# Antibody substitutions at the interface with a bacterial polyribonucleotide nucleotidyltransferase

The target was a sequence from bacterial polyribonucleotide nucleotidyltransferase, an RNA-degrading enzyme, and may represent a single domain. The site comprised strands and loops together with a helix near the C-terminus. All structures and effects on binding were computed, not measured, and may be mistaken.

Target sequence: MDFGACVEILPGTEGLLHISQIAEERIANVTDVLKEGDELAVKVIEVDKTGRIRLSRKEVLIAQKAAKS

Starting antibody Fv: VH: QVQLLESGGKLVKPGGSLRLSCAASGFTVSKYSMIWIRQAPGKGLEWISYIYYRGGKKIYADSLMGRFTISRDNAKNSLYLQMNSLRTEDTAVYYCARADVVSVSGGVSQGYYQHWGQGTLVTVSS VL: DIVMTQSPLSLPVTPGEPASISCRSSQSLENSNGIDFLEWYLQKPGQSPQLLIYLLAIRASGVPDRFSGSGSGTDFTLKISRVEAEDAGVYYCMQSLQSPGTFGGGTKVEIK

Predicted structure:
């Protein structure tokens, strides 16, 4: 929780959204930016050896900004 | 391996009825929103019916004028489209697709369609 | 429904040359967080549609980096930096801001 959020990407399937991947700017607390029930736009960045899905909102924001200029 | 396989498309006379099936494997159909999309010969893609995974809310394109019914059978892991009062303009390849969604603890983001069946052809002709 | 309009309807391209496809929406596809919800699909001859790009600019798994998306609000572009023969087919944009998503009319890319 303090290091990120578990995001339900499918019913019964979760990925980890690390605090460093929530936004381009530094986030002090996850709950300052994310609330339960929020809709998120995320990208899968990695599936580790244990099958854990790692997510990034930061990479979505970066890609979106680059594509809009 | 996620797979979707449509079946049931055939030649039907105007005014007839037909039920299409979409067999799913590699995932549980009740856990996803599902959509039927059709493509008339030489034309573009048109969504026609959507079933929401939570609560099973059903949405239909206005162009159907209430003639089609989407449903799913969780025991058979399948999606269905019941088509009634068929018209020549319903001639199309019918695809089923799975909506992929992301949410934080119960929220739902808009899904895009990464998994499609191969399609099944419905021809409505006298 | 959000109406999606594509141009051109047909785009003949010489292999190795760039291609650009336009898509416009009847209303902004930007949500309250400044994220545009636009997808691109390719339907190769005789095949089902396949996802190329989602969330404006993110390539789906296995999609080559010669495909890129850009735009904002109501005006969007798919670019192919160097067209290959396997890129032939009909390209569709789709808005994903409101469910169910709605498609553009398609752009047929033909290899000359």
């Amino acid at each position: 929780m303090d290091f990120g959020a578990c995001v339900e990407i499918l019913p019964g399937t979760e990925g980890l959204l690390h605090i460093s991947q929530i936004a381009e700017e530094r986030i002090a607390n996850v709950t300052d930016v994310l609330k339960e029930g929020d809709e998120l736009a995320v990208k899968v960045i990695e599936v580790d050896k244990t099958g854990r899905i790692r997510l990034s909102r930061k990479e979505v924001l970066i890609a979106q900004k680059a594509a809009k200029s | 391996q996620v797979q979707l396989l449509e079946s049931g498309g055939k030649l039907v006379k105007p005014g007839g009825s037909l039920r299409l099936s979409c067999a799913a494997s590699g995932f549980t159909v009740s856990k996803y929103s599902m959509i039927w999309i059709r493509q008339a010969p030489g034309k573009g893609l048109e969504w026609i019916s959507y079933i929401y995974y939570r609560g099973g809310k059903k949405i239909y394109a206005d162009s159907l004028m209430g003639r089609f019914t989407i449903s799913r059978d969780n025991a058979k892991n399948s999606l269905y489209l019941q088509m009634n009062s068929l018209r020549t303009e319903d001639t199309a390849v019918y695809y089923c697709a799975r909506a992929d969604v992301v949410s934080v603890s119960g929220g739902v983001s808009q899904g895009y369609y990464q998994h499609w069946g191969q399609g099944t052809l419905v021809t409505v002709s006298s | 429904d959000i109406v999606m309009t594509q141009s051109p309807l047909s785009l003949p391209v010489t292999p190795g040359e760039p291609a650009s496809i336009s898509c416009r929406s009847s209303q902004s596809l930007e949500n309250s967080n400044g994220i545009d919800f636009l997808e691109w699909y390719l339907q190769k001859p005789g095949q089902s549609p396949q996802l190329l790009i989602y969330l404006l600019a993110i390539r789906a798994s296995g999609v080559p980096d010669r495909f890129s998306g850009s735009g904002s609000g109501t005006d969007f572009t798919l670019k192919i930096s160097r067209v290959e023969a396997e890129d032939a087919g009909v390209y569709y944009c789709m808005q994903s801001l409101q469910s169910p998503g709605t498609f553009g009319g398609g752009t047929k890319v033909e290899i000359k």

Numbering is sequential along each chain. Antibody residues are labelled heavy or light, and all others belong to the target. Each design was compared with the parent sequence, the best obtained up to that point.

Initially, heavy CDR-H3 lay against target Glu8, Ile9 and the stretch from Gly37 to Val42. The light chain covered target Ala41, Lys43 and the helix from Val60 to Lys68.

## 1. Heavy G107D

Heavy G107D lowered predicted affinity. The glycine had only grazed target Gly37, and the variant could not be placed with confidence. Aspartate may have restricted the loop or been repelled by target Asp38 and Glu39.

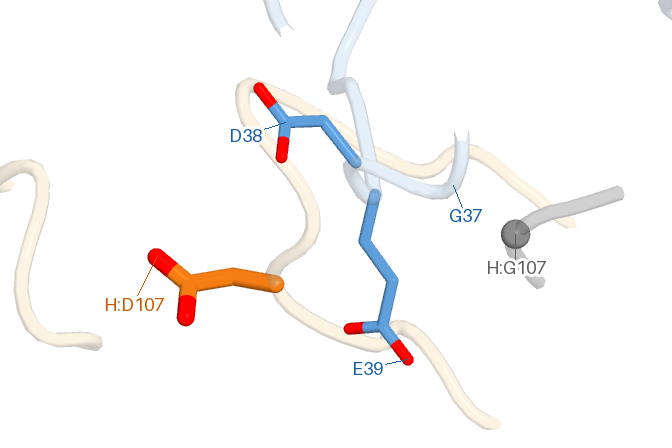
Heavy G107D near target Gly37, Asp38 and Glu39, with the old side chain gray, the new one orange and target residues blue. Dashes in these pictures mark polar contacts in a single prediction; the text goes by what most predictions agree on, which may be fewer bonds.

## 2. Heavy S103T/V108S/Q110R

Heavy S103T/V108S/Q110R increased predicted affinity and became the parent sequence. Heavy Arg110 formed a salt bridge with target Glu39, where glutamine had made no stable contact. Heavy Thr103 packed against target Glu39, Leu40 and Ala41, replacing serine's backbone hydrogen bond to Glu8. Heavy position 108 remained peripheral.

Heavy Val102 exchanged packing on target Val42 for a backbone hydrogen bond, while heavy Val104 gained one to Leu40 and packed on Ile9. The loop apparently settled into strand-like pairing, although no single substitution could be credited.

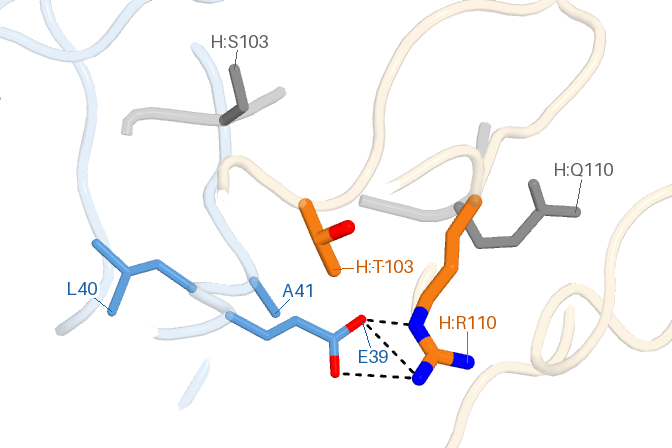
Heavy S103T and Q110R with target Glu39, Leu40 and Ala41.

## 3. Heavy R110F, light Y54F

With heavy R110F and light Y54F, the antibody was far less likely to bind, by the model. No reliable pose emerged. Phenylalanine could not reproduce the salt bridge to target Glu39, a plausible cause, but light Tyr54, at the edge of target Lys43, also lost its hydroxyl.

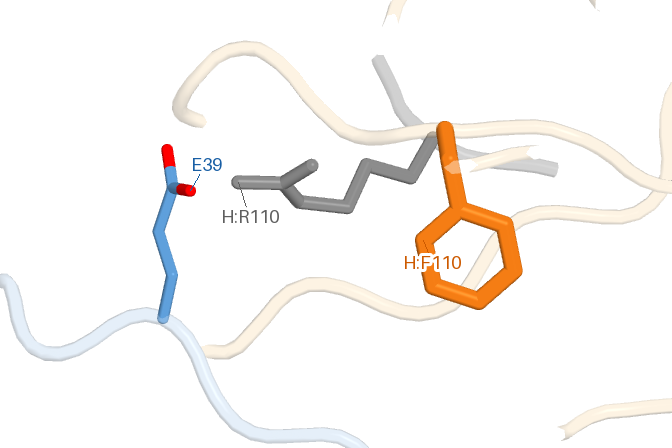
Heavy R110F with target Glu39.

## 4. Light F37D/L55P

Predicted affinity fell sharply with light F37D/L55P. Light Leu55 had packed on target Ala41 and Val60 and hydrogen-bonded through its backbone to Gln64, while light Phe37 had brushed Ala41. The new pose was uncertain, but proline could have distorted CDR-L2, and aspartate brought charge to a nonpolar patch.

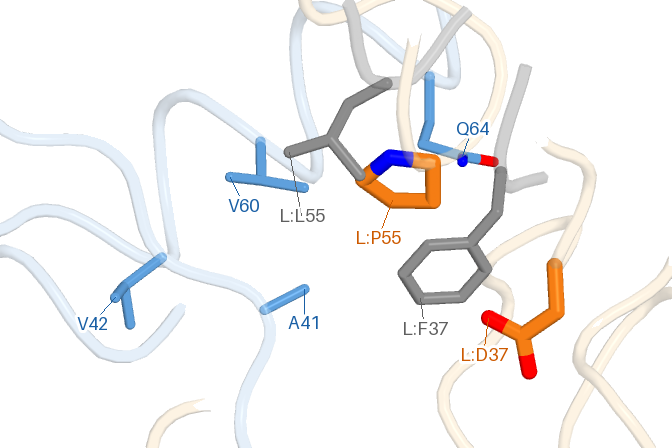
Light F37D/L55P with target Ala41, Val42, Val60 and Gln64.

## 5. Heavy V102I

Heavy V102I left predicted affinity essentially unchanged and was not retained. Both residues hydrogen-bonded to target Val42 from backbone to backbone, so the extra methylene apparently had little to add.

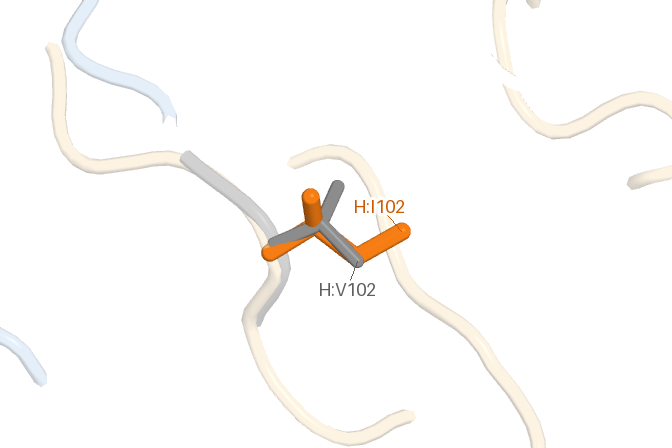
Heavy V102I, with no target residue near enough to be drawn.

## 6. Light G34N/F37G/Y54R

Light G34N/F37G/Y54R was expected to hurt binding severely. In the parent sequence, the light Gly34 backbone bonded to target Lys68, while light Phe37 and Tyr54 only skimmed Ala41 and Lys43. The variant had no dependable pose. Losing both aromatic rings may have undermined the light-chain loops, and arginine may have repelled target Lys43.

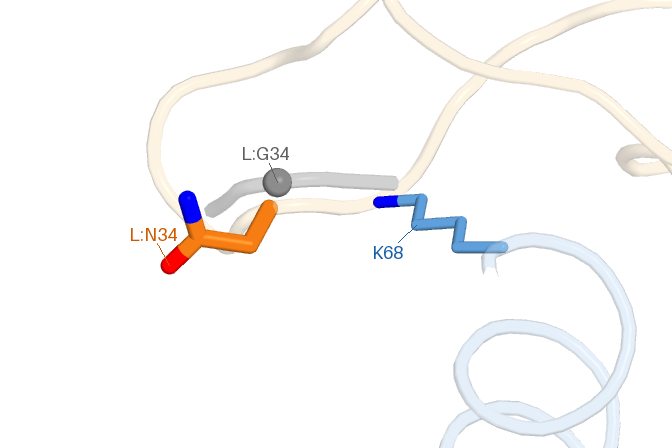
Light G34N with target Lys68.

## 7. Heavy V104L

Predicted affinity was about the same with heavy V104L, which was not carried forward. Leucine kept valine's packing on target Val7, Ile9 and Val42 and its backbone bond to Leu40, but no longer packed on Leu40. This hydrophobic patch seemed to accommodate either shape.

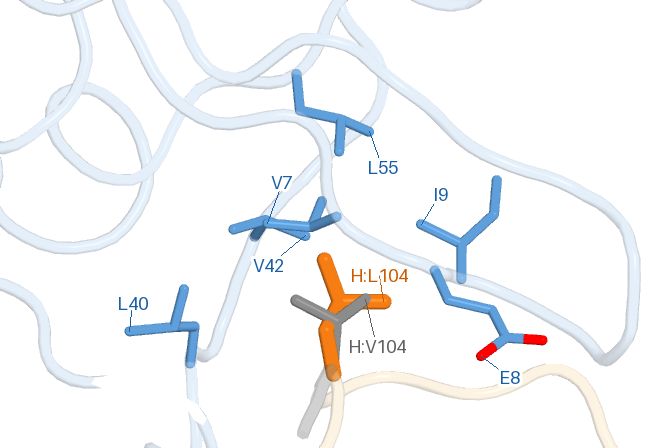
Heavy V104L with target Val7, Ile9, Leu40 and Val42.

## 8. Light L55E/A57G

Light L55E/A57G decreased predicted affinity. Light Glu55 preserved the contacts with target Ala41 and Gln64 but lost Val60, and light Gly57 merely grazed Ala63, where alanine had packed. Light Phe37 gained packing on target Ala41, which apparently did not offset the thinner nonpolar cover of the helix.

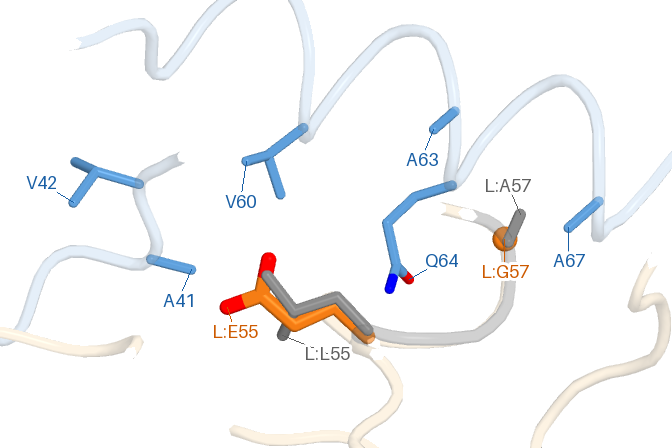
Light L55E/A57G with target Ala41, Val60, Ala63 and Gln64.

## 9. Heavy S105R

Heavy S105R made binding more likely, by the model, and joined the parent sequence. Serine had rested against target Glu39, whereas arginine packed on Val7. Its long aliphatic stem probably extended the hydrophobic contact. The acidic surroundings may also have suited its charge, although no salt bridge appeared.

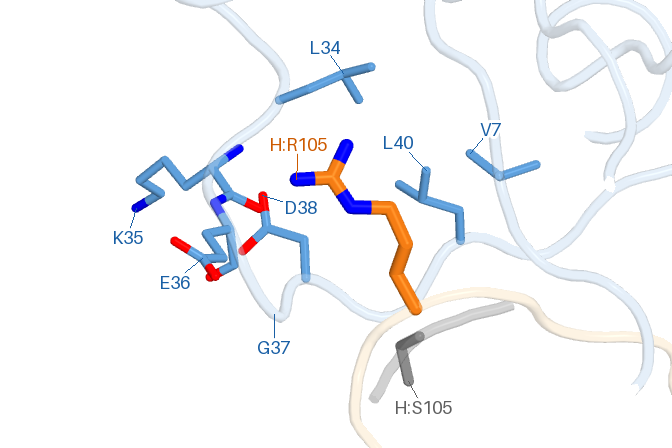
Heavy S105R with target Val7, Glu36, Gly37 and Asp38.

## 10. Heavy Y53I, light Y54R/L55K

Combining heavy Y53I with light Y54R/L55K gave much lower predicted affinity. No pose could be trusted. The substitutions removed the ring that packed on target Pro11, replaced the leucine covering Ala41 and Val60, and added positive charge near Lys43. Any of these could have contributed.

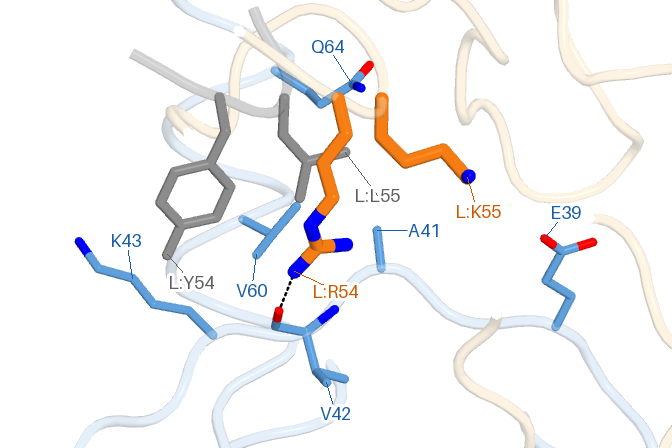
Light Y54R/L55K with target Ala41, Lys43, Val60 and Gln64.

## 11. Heavy T103D/R105S, light N33K

Heavy T103D/R105S with light N33K was expected to hurt binding. Heavy Asp103 hydrogen-bonded to the target Leu40 backbone, but lost threonine's packing on Leu40 and Ala41 and placed a like charge beside Glu39. Heavy Ser105 returned from target Val7 to Glu39, and heavy Arg110 stopped packing on Glu39. Light Lys33, like asparagine, scarcely reached Glu39. Repulsion and reversal of the previous gain were both plausible causes.

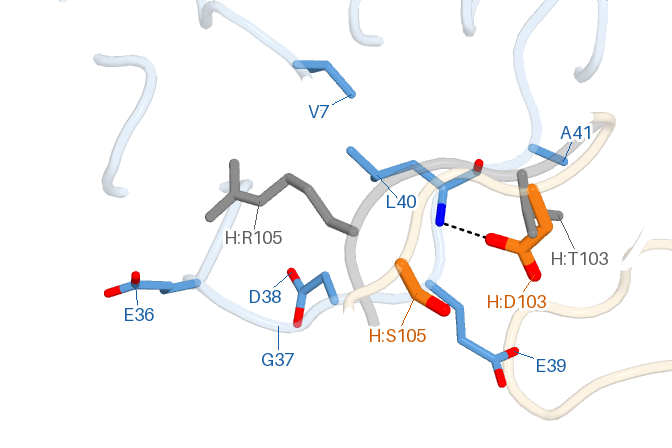
Heavy T103D/R105S with target Val7, Glu39, Leu40 and Ala41.

## 12. Heavy V101P, light N33K

Predicted affinity rose with heavy V101P and light N33K, and both entered the parent sequence. Proline packed on target Leu10, which valine had only brushed, and may have stiffened CDR-H3. Light Lys33 exchanged asparagine's glancing contact with target Glu39 for a salt bridge to Asp38. That bridge had been absent in design 11, suggesting dependence on neighbouring residues. The two contributions were not separated.

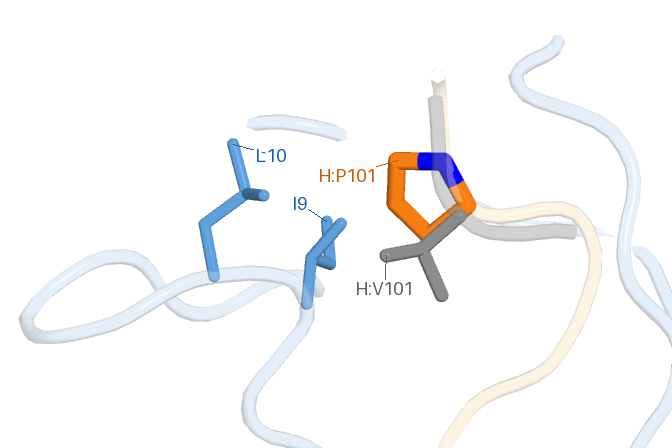
Heavy V101P with target Ile9 and Leu10.

## 13. Light D36T

Light D36T had little effect on predicted affinity and was not adopted. Threonine kept the backbone bond to target Gln64 but lost aspartate's packing and salt bridge with Lys68, while heavy Thr103 gained a hydrogen bond to Glu39. The bridge appeared dispensable, perhaps because light Glu30 also paired with target Lys68.

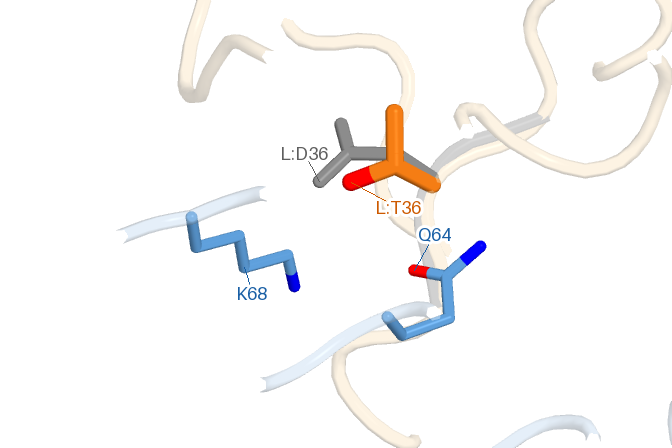
Light D36T with target Gln64 and Lys68.

## 14. Heavy V102I, light G34E/D36T

Heavy V102I with light G34E/D36T yielded similar predicted affinity, and the parent sequence stood. Heavy Ile102, light Glu34 and light Thr36 preserved backbone bonds to target Val42, Lys68 and Gln64, respectively. The salt bridge from light position 36 was again lost, and glutamate did not replace it. Added contacts from heavy Thr103 to target Glu39 and light Ile58 to Ala63 brought no evident net benefit.

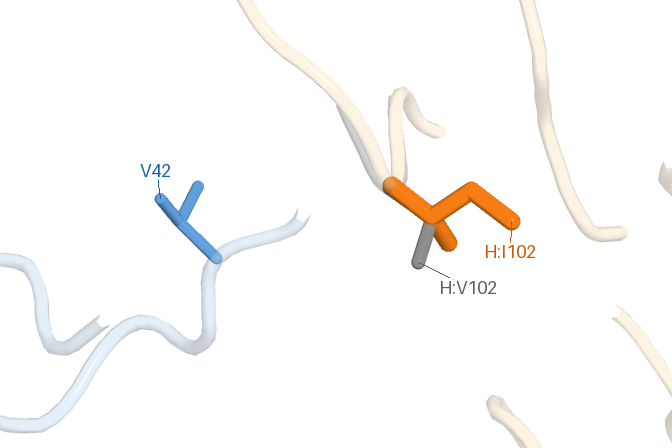
Heavy V102I with target Val42.

## 15. Light D36T/F37Y

Predicted affinity was lower with light D36T/F37Y. Light Thr36 behaved as in design 13, which implicated the tyrosine, at least in this combination. Light Tyr37 grazed target Glu39 as well as Ala41, and light Ile35 lost its packing on Gln64. The added hydroxyl may have nudged CDR-L1 out of place.

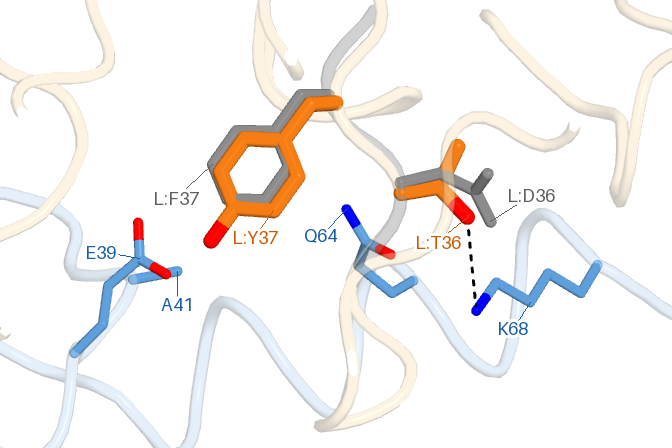
Light D36T/F37Y with target Glu39, Ala41, Gln64 and Lys68.

## 16. Heavy G106V

Heavy G106V caused a large decrease in predicted affinity. Glycine's backbone bond to target Gly37 disappeared, and valine only skimmed Glu8. Light Asn31 lost its hydrogen bond to target Glu39, and light Lys33 its bridge to Asp38. Heavy Arg105 gained packing on target Gly37 and Asp38, and heavy Thr103 a bond to Glu39, without compensating. The branched side chain probably disfavored a turn accessible to glycine.

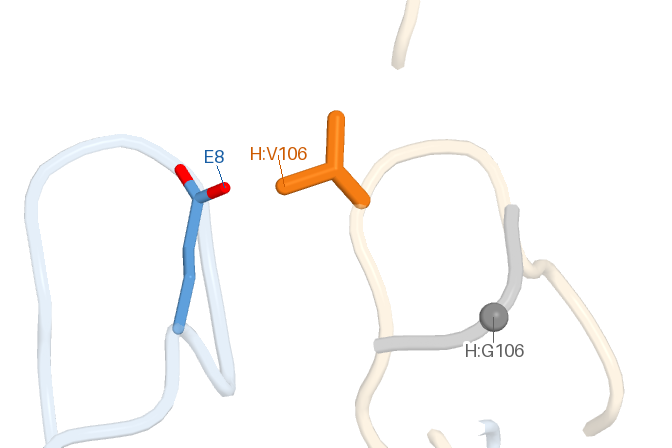
Heavy G106V with target Glu8.

## 17. Heavy Y53F, light D36T

Heavy Y53F with light D36T neither raised nor lowered predicted affinity appreciably, and was not kept. Phenylalanine packed on target Pro11 as tyrosine had, suggesting that the hydroxyl was unnecessary. Light Thr36 retained its backbone bond to target Gln64 and hydrogen-bonded to Lys68 in place of the salt bridge. Heavy Thr103 again bonded to target Glu39.

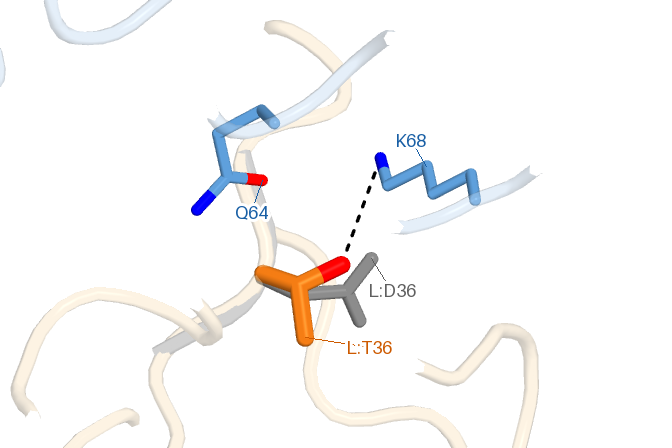
Light D36T with target Gln64 and Lys68.

## Final design and preferences of the target

Design 12 was the best overall, carrying heavy V101P/S103T/S105R/V108S/Q110R and light N33K. Its predicted affinity was far higher than that of the starting antibody, and its interface was modelled with moderate confidence.

Final sequence: VH: QVQLLESGGKLVKPGGSLRLSCAASGFTVSKYSMIWIRQAPGKGLEWISYIYYRGGKKIYADSLMGRFTISRDNAKNSLYLQMNSLRTEDTAVYYCARADPVTVRGGSSRGYYQHWGQGTLVTVSS VL: DIVMTQSPLSLPVTPGEPASISCRSSQSLENSKGIDFLEWYLQKPGQSPQLLIYLLAIRASGVPDRFSGSGSGTDFTLKISRVEAEDAGVYYCMQSLQSPGTFGGGTKVEIK

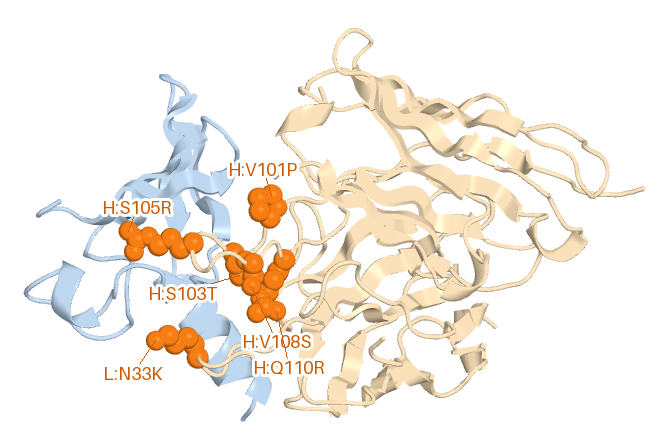
The final complex, with the target pale blue, the antibody pale orange and side chains differing from the start as orange spheres.

The predictions favored a CDR-H3 whose backbone at heavy 102, 104 and 106 paired with target Val42, Leu40 and Gly37. Valine or isoleucine suited heavy 102, and valine or leucine at heavy 104 covered the hydrophobic patch. Heavy Arg105 against target Val7 was the one isolated gain. Heavy Pro101, heavy Thr103 and positive charges facing target Asp38 and Glu39, from light Lys33 and heavy Arg110, were favored within combinations.

Elsewhere, the predictions favored keeping nonpolar contacts: light Leu55 and Ala57 against the target helix, phenylalanine at light 37, and an aromatic ring at heavy 53 against target Pro11. Light 34 and 36, bonded through their backbones, tolerated some change. The predictions argued against replacing heavy Gly106 or Gly107, putting CDR-H3 aspartates near the target's acidic loop, and introducing charge or proline at light 55, although the evidence for light 55 and heavy Asp103 came only from combined substitutions.